Side chains at the interface between a minibinder and protein yqjC

The target is protein yqjC from Burkholderiaceae, possibly a single domain of it: MRRILAAATLSVLATSAFANANSDTCQQKQDKISQQIEYARAHGNTAQVRGLQTALDQTRKNCSDASLEKRRQHRITQAQAKVESREADLKKAQDKNDSPKKIASRQRKLDEAREELKRAQEPVSP

The starting design is a 78-residue minibinder: MKEKISFKEFMEKLIPKQAPFFKKVEKNPGKSAKEILKEYAKVLEELKEELEDVLTEEQKEYLFDIKSDLEYDASHNQ

Predicted structure:
């Protein structure tokens, strides 16, 4: 019971934990996992070392331009949804005549979401 | 106002948050990957809130990207 499920979970933990998906190539992802292995090894976290080694192997096998693009598209979709949510929050606060401070807070959160969307949409060039 | 942390310091705070989940996977092989990944995403959000004043914009983007990838994988892994 069984190393297959454990290996998939470990791979996702590691690759998801340190991806800078807008700027990372598959090689950069591998390099970052290798740095994590050295950190875990230096601190005696043997379970983490083993898990990160599995994640490195999975990234070498499975990371491709196509897989990076799928994850990039997901991040764009999530960022778009966040902008829409923040727009609704701001509109609701305005419609309710909430305090100027609360309206300003909703505006800042909307501005952050728009910046996240803009960064998610920017092309990445190695 | 607090100083921003370096990327190395950010990693040093982030990597230990992963270690319990690697151990949890080894000790609980029947536990759903989806559940483990969701627990980890929650820990990352808590870390983001804890460090919000000292995180650079690049580091905040890093956590957003990680969280989005975890949600993607939790939804697509069975």
């Amino acid at each position: 019971m069984r190393r297959i499920l454990a290996a998939a979970t470990l791979s996702v933990l590691a690759t998801s934990a340190f991806a800078n998906a807008n700027s990372d190539t598959c090689q950069q992802k591998q390099d970052k996992i290798s740095q994590q292995i050295e950190y875990a090894r230096a601190h005696g976290n043997t379970a983490q070392v083993r898990g990160l080694q599995t994640a490195l192997d999975q990234t070498r096998k499975n990371c491709s331009d196509a897989s990076l693009e799928k994850r990039r598209q997901h991040r764009i979709t999530q960022a778009q949804a966040k902008v829409e949510s923040r727009e609704a929050d701001l509109k609701k606060a305005q419609d309710k005549n909430d305090s100027p401070k609360k309206i300003a807070s909703r505006q800042r959160k909307l501005d952050e979401a728009r910046e996240e969307l803009k960064r998610a949409q920017e092309p990445v060039s190695p | 106002m607090k100083e921003k942390i370096s990327f190395k310091e950010f990693m040093e705070k982030l990597i230990p948050k992963q270690a319990p989940f690697f151990k949890k996977v080894e000790k609980n092989p029947g536990k759903s990957a989806k559940e483990i990944l969701k627990e980890y995403a929650k820990v990352l959000e808590e870390l983001k809130e804890e460090l919000e004043d000292v995180l650079t914009e690049e580091q905040k983007e890093y956590l957003f990207d990680i969280k989005s990838d975890l949600e993607y994988d939790a939804s697509h892994n069975q």

The binder initially lays its first helix against target Q36, Y39 and the stretch from A47 to L52, and its third against target R71, H74, R75, E116 and R119. All three binder helices also meet the target's largely hydrophobic N-terminal segment. Every structure and binding outcome here is computed, and none is measured.

Round 1 combines the binder swaps Q18A, E61Q, Y62F and D65E. Beforehand, Q18 hydrogen-bonds to target Q36 and Q48, E61 to target N22, and Y62 to the target's F18 backbone, while D65 forms a salt bridge with target R75. Predicted affinity is about maintained, and the starting design stays. These polar links disappear, but F62 still lies against target F18 and E65 bonds to target N22, which may compensate.

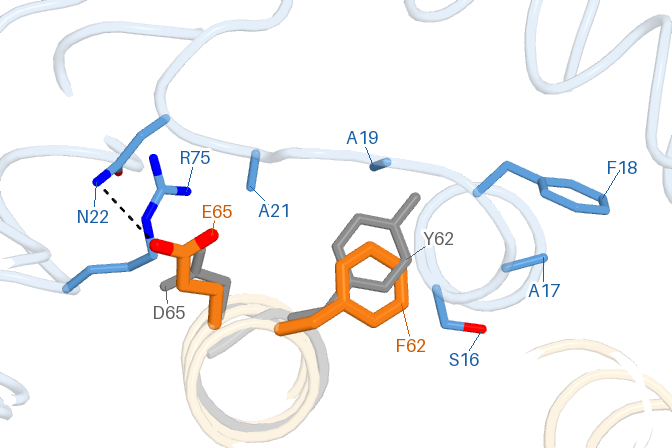
Y62F and D65E, with old side chains gray, new ones orange, and target residues including F18, N22 and R75 blue. These views use one predicted model apiece and draw its polar contacts as dashes; the description keeps to bonds found in a majority of the models.

Round 2 tries A19R and F64E. A19 grazes target N45 and Q48, and F64 rests on target A79 and E116. Following these swaps, the target is expected to be bound less well than by the starting design. The complex cannot be modelled reliably. Crowding at position 19 or repulsion between E64 and target E116 could be responsible.

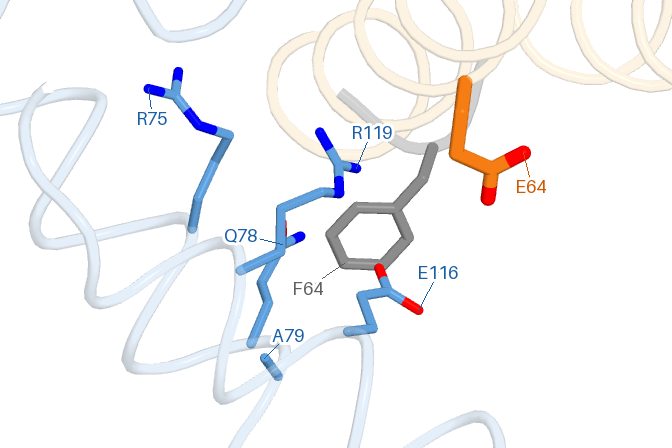
F64E with target A79, E116 and R119.

Round 3 makes E26D, D65E, I66Y and Y72F. E26 and D65 pair with target R50 and R75 respectively, I66 touches target S16 and A17, and Y72 lies against target R71 and H74. The variant's predicted effect is to reduce binding. Its placement is uncertain, so contacts cannot identify the costly swap.

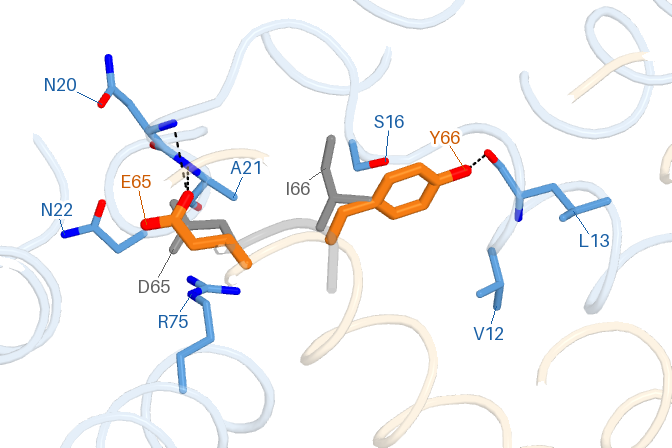
D65E and I66Y with target S16, N22 and R75.

Round 4 isolates D65E, lengthening the acid paired with target R75. Judged against the starting design, it confers essentially no change in computed binding and is not kept. E65 touches target A21 and R75 without the salt bridge, suggesting that this bridge is dispensable in the starting arrangement.

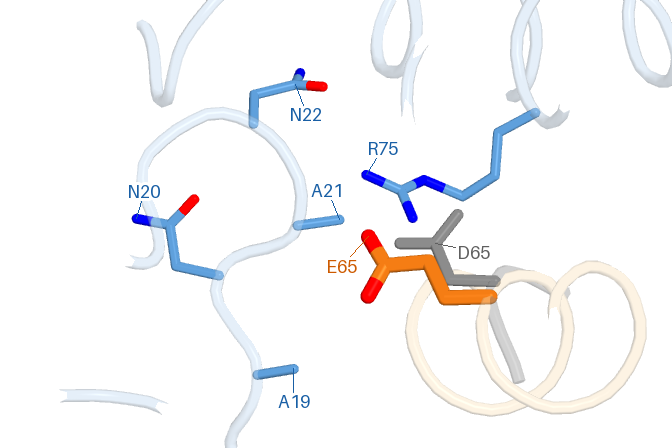
D65E with target A21, N22 and R75.

Round 5 reverses a charge in the third helix with E61R. The glutamate hydrogen-bonds to target N22 and leans on target R119. Predicted affinity improves greatly, and this becomes the best design so far. R61 hydrogen-bonds to the target backbone at R119, E122 and P123 and touches target V124. Arginine's long reach and hydrogen-bond donors suit backbone carbonyls near a helix end, which plausibly explains the gain. The binder also shifts, bringing M11 against target Y39 and I15 against target H43.

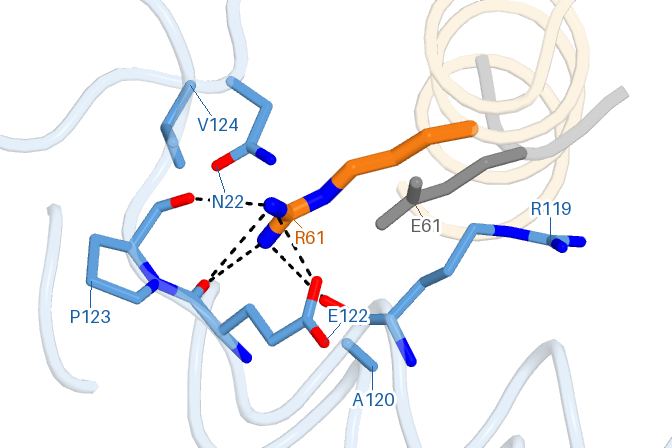
E61R with target R119, E122, P123 and V124.

Round 6 introduces Q18F, F21R, F22I and L70N. Q18 bonds to target Q48, while F21, F22 and L70 gather around target F18, with F22 also covering target A47, Q48, G51 and L52. After these swaps, the target is predicted to be bound far worse than by the best design so far. No dependable arrangement emerges. Putting polar groups into a hydrophobic cluster and removing the ring at position 22 are both plausible causes.

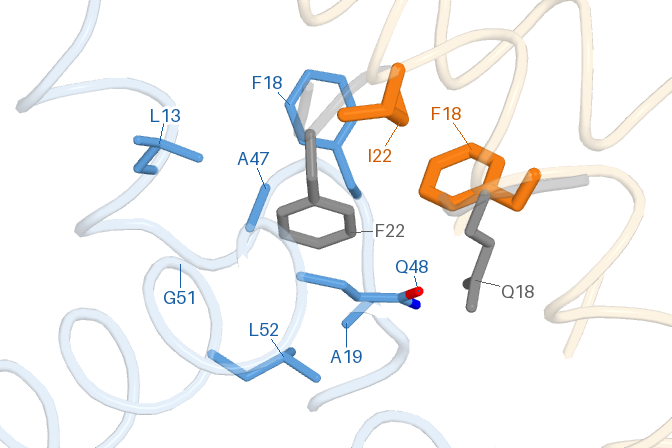
F22I and Q18F laid onto the earlier design's pose, with target F18, Q48 and L52.

Round 7 pairs E57L with D65E. E57 forms a salt bridge with target R119, and D65 links to target N22 and R75. What this variant does to modelled binding is reduce it sharply. The binder moves, L57 finds no lasting partner, E65 touches target R75 without a salt bridge, and R61 sits close to the like charge of target R119. Removing the acid that offset these arginines may be the cost, although E57L is not tested alone.

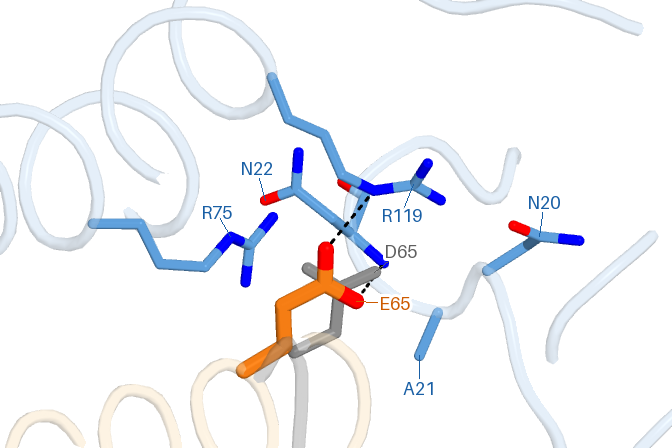
D65E with target N22, R75 and R119.

Round 8 brings F21W, V25A, E26D and F64R. F21 and V25 touch target F18, E26 pairs with target R50, and F64 meets target A79 and E116. Compared with the best design so far, the set confers greatly diminished predicted binding. In a shifted pose, W21 meets target L13, A25 skims target T9 and R64 stays by target E116. The shorter D26 loses its salt bridge and R61 its bond to the target's R119 backbone, and either loss may contribute.

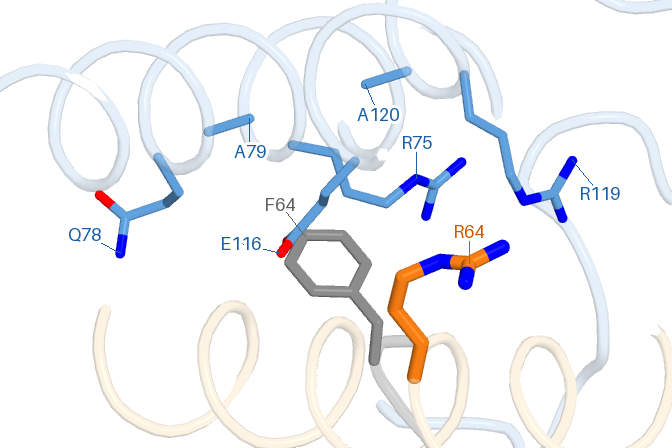
F64R with target A79, E116 and R119.

Round 9 combines Y40R, E57L, D65E and E71T. Y40, in the second helix, bonds to the target's F18 backbone, E57 and D65 pair with target R119 and R75, and E71 bonds to target Q78. Computed affinity improves, and all four swaps are carried forward.

The binder settles differently, with R40 only brushing target Q36 and L52, and L57 lying against target R119. E65 forms salt bridges with target K29 and R75 and bonds to the backbone of target D24, despite their like charges. T71 hydrogen-bonds to target H74 and Q78. Since E57L and D65E fare badly as a pair, Y40R, E71T or both evidently change their context, perhaps by favoring a pose in which they find partners.

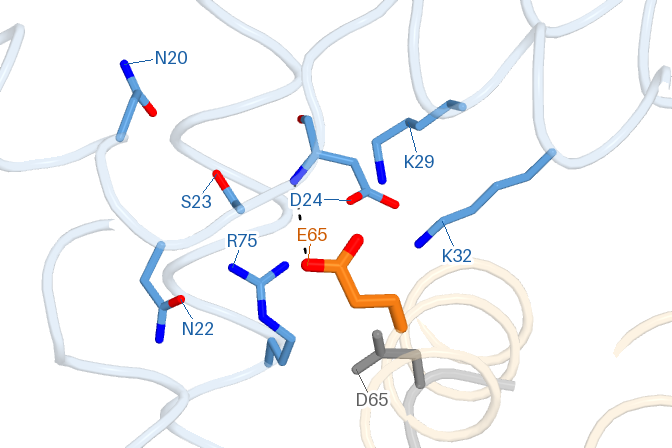
D65E with target D24, K29 and R75.

Round 10 tests K8Y, at a first-helix lysine just within reach of target Y39. Following the swap, the target is expected to be bound about as well as before, so K8 stays. The tyrosine rests against target Y39, but this extra contact apparently adds little.

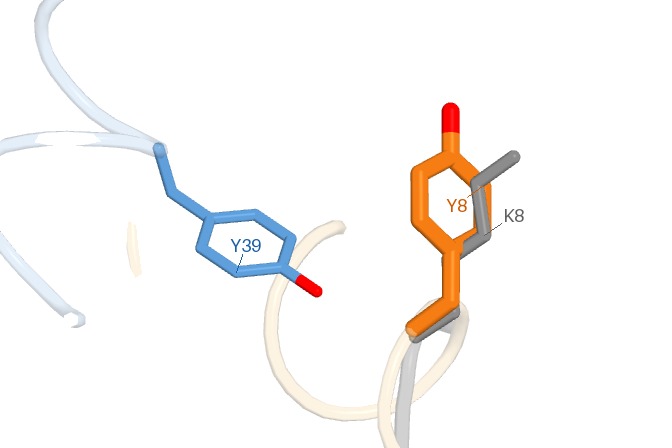
K8Y with target Y39.

Round 11 makes P16Q, replacing a first-helix proline that grazes target H43. The variant does essentially nothing to predicted binding and is set aside. Q16 makes fuller contact with target H43 while I15 loses its own, so the changes may cancel.

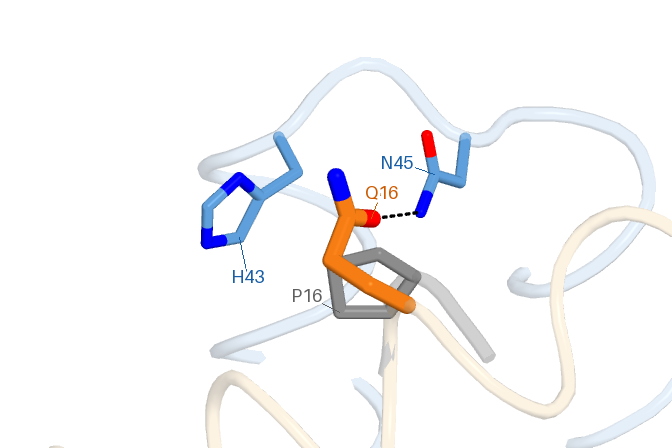
P16Q with target H43 and N45.

Round 12 tries A19Y, where the alanine now sits against target N45. Judged against the best design so far, it confers much weaker modelled binding. Y19 still touches target N45, but the binder is displaced, with F7 leaving target Q35 and M11 leaving target Q35 and Q36. The likely reason is that a space suited to a methyl group cannot take a ring without moving the helix.

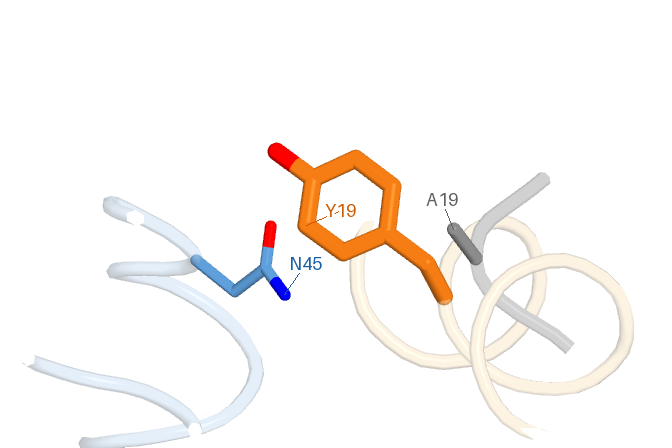
A19Y with target N45, the old binder laid onto the new pose.

Round 13 joins E12G and F64L. E12 touches target Y39 and bonds to target H43, while F64 spans target R75, Q78, A79 and E116. Predicted affinity is roughly unchanged, and neither swap is kept. G12 has no persistent contact and L64 retains only target E116. The contacts do not explain why these losses cost so little.

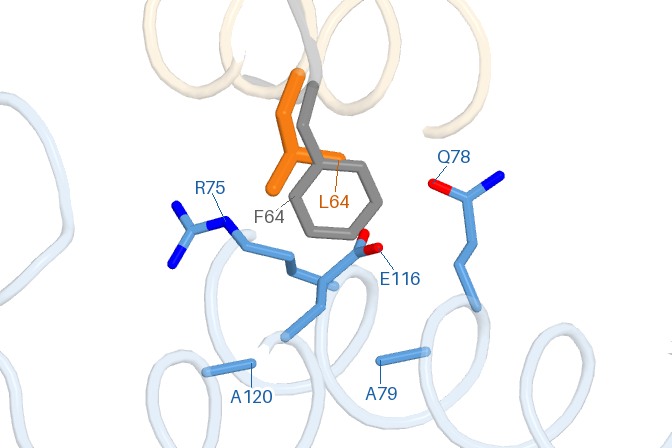
F64L with target R75, Q78, A79 and E116.

Round 14 makes P16S, E26I, Y62P and Y72E. P16 skims target H43, E26 pairs with target R50, Y62 meets target K32 and Q36, and Y72 lies along target K70, R71 and H74. With these swaps, the target is predicted to be bound far worse. The binder cannot be placed with confidence. Proline may disturb the third helix, and losing a salt bridge and aromatic surface could add to the damage.

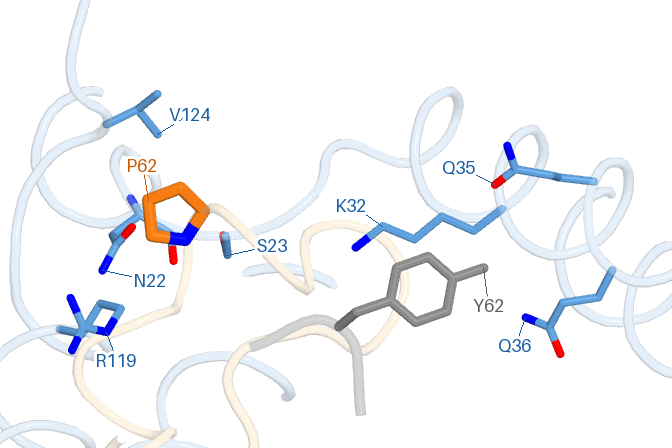
Y62P laid onto the earlier design's pose, with target K32, Q35 and Q36.

Round 15 pairs E52H with R61Q. E52, in a binder loop, forms a salt bridge with target K109 but lies near the like charge of target E112. R61 by now merely rests against target R119. The variant's effect on computed binding is to improve it, and both swaps are kept. H52 lies against target R108, and Q61 lightly contacts target N22 and R119. New salt bridges join binder K48 to target E116 and binder E49 to target R108. Relief of charge repulsion at either swapped position may help, but their contributions cannot be separated.

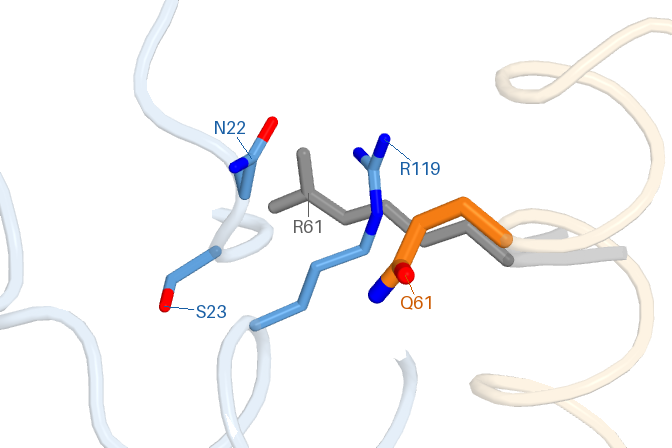
R61Q with target N22, S23 and R119.

Round 16 tests T71P, at the third-helix threonine that hydrogen-bonds to target H74. Set against the best design so far, it confers greatly reduced predicted binding. P71 loses that bond and only grazes target G51 and T54, while L57 leaves target R119 and Y62 loses its bond to target Q36. Proline lacks the amide hydrogen that a helix uses, so distortion may account for these distant losses.

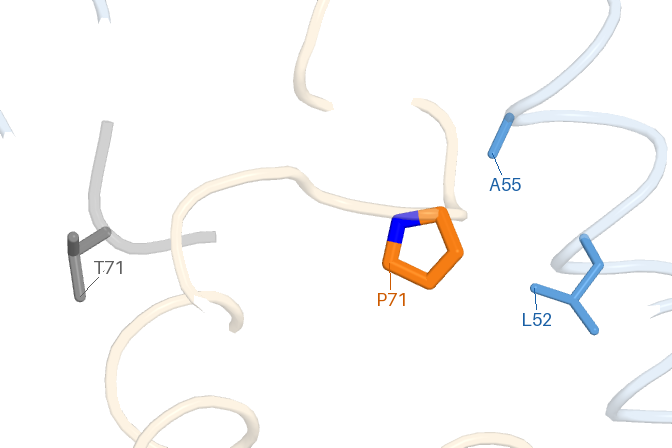
T71P with target L52 and A55, the old binder laid onto the new pose.

The best design overall comes from round 15 and differs from the start by Y40R, E52H, E57L, E61Q, D65E and E71T. Its interface is confidently modelled, and it is predicted to bind far better than the starting design.

Its sequence is: MKEKISFKEFMEKLIPKQAPFFKKVEKNPGKSAKEILKERAKVLEELKEELHDVLTLEQKQYLFEIKSDLTYDASHNQ

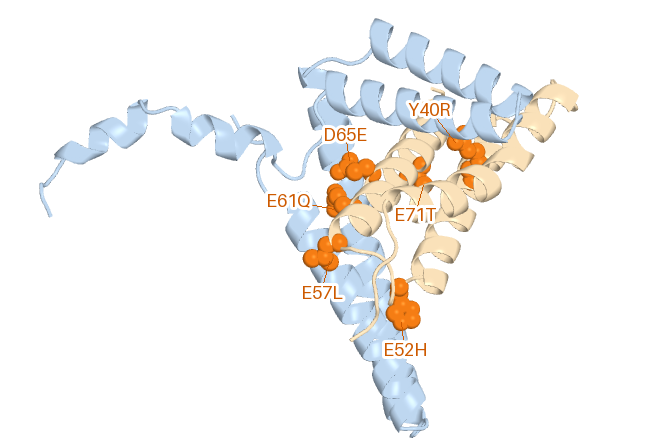
The whole final complex, with the target pale blue, the binder pale orange and side chains that differ from the start as orange spheres.

The predictions favor a hydrophobic face on the binder's first helix, with M11 and I15 against target Q36 and Y39, and F22 over target A47, Q48, G51 and L52. They favor a small residue at position 19, beside target N45. E26, paired with target R50, and Y72, along target K70, R71 and H74, seem worth retaining, although they and F22 are only ever replaced alongside other residues.

Elsewhere the favored design complements the target's charges. Binder E65, D69 and D73 offer acids to the patch of target K29, R71 and R75, binder E45 and E49 do so for target K82, R86 and R108, and binder K48 and K60 meet target E116 and E112. Binder Y62 and T71 supply hydrogen bonds to target Q36 and H74. Position 61 appears to depend on the pose: arginine is favored when it reaches the target backbone, whereas glutamine, together with H52, serves better once those bonds are gone. Positions 8, 12 and 16 each tolerate a change, and position 64 accepts leucine, though both variants with a charge there fare worse. The predictions argue against bulk at position 19, proline within the third helix and, less certainly, polar swaps at hydrophobic positions 21 and 70.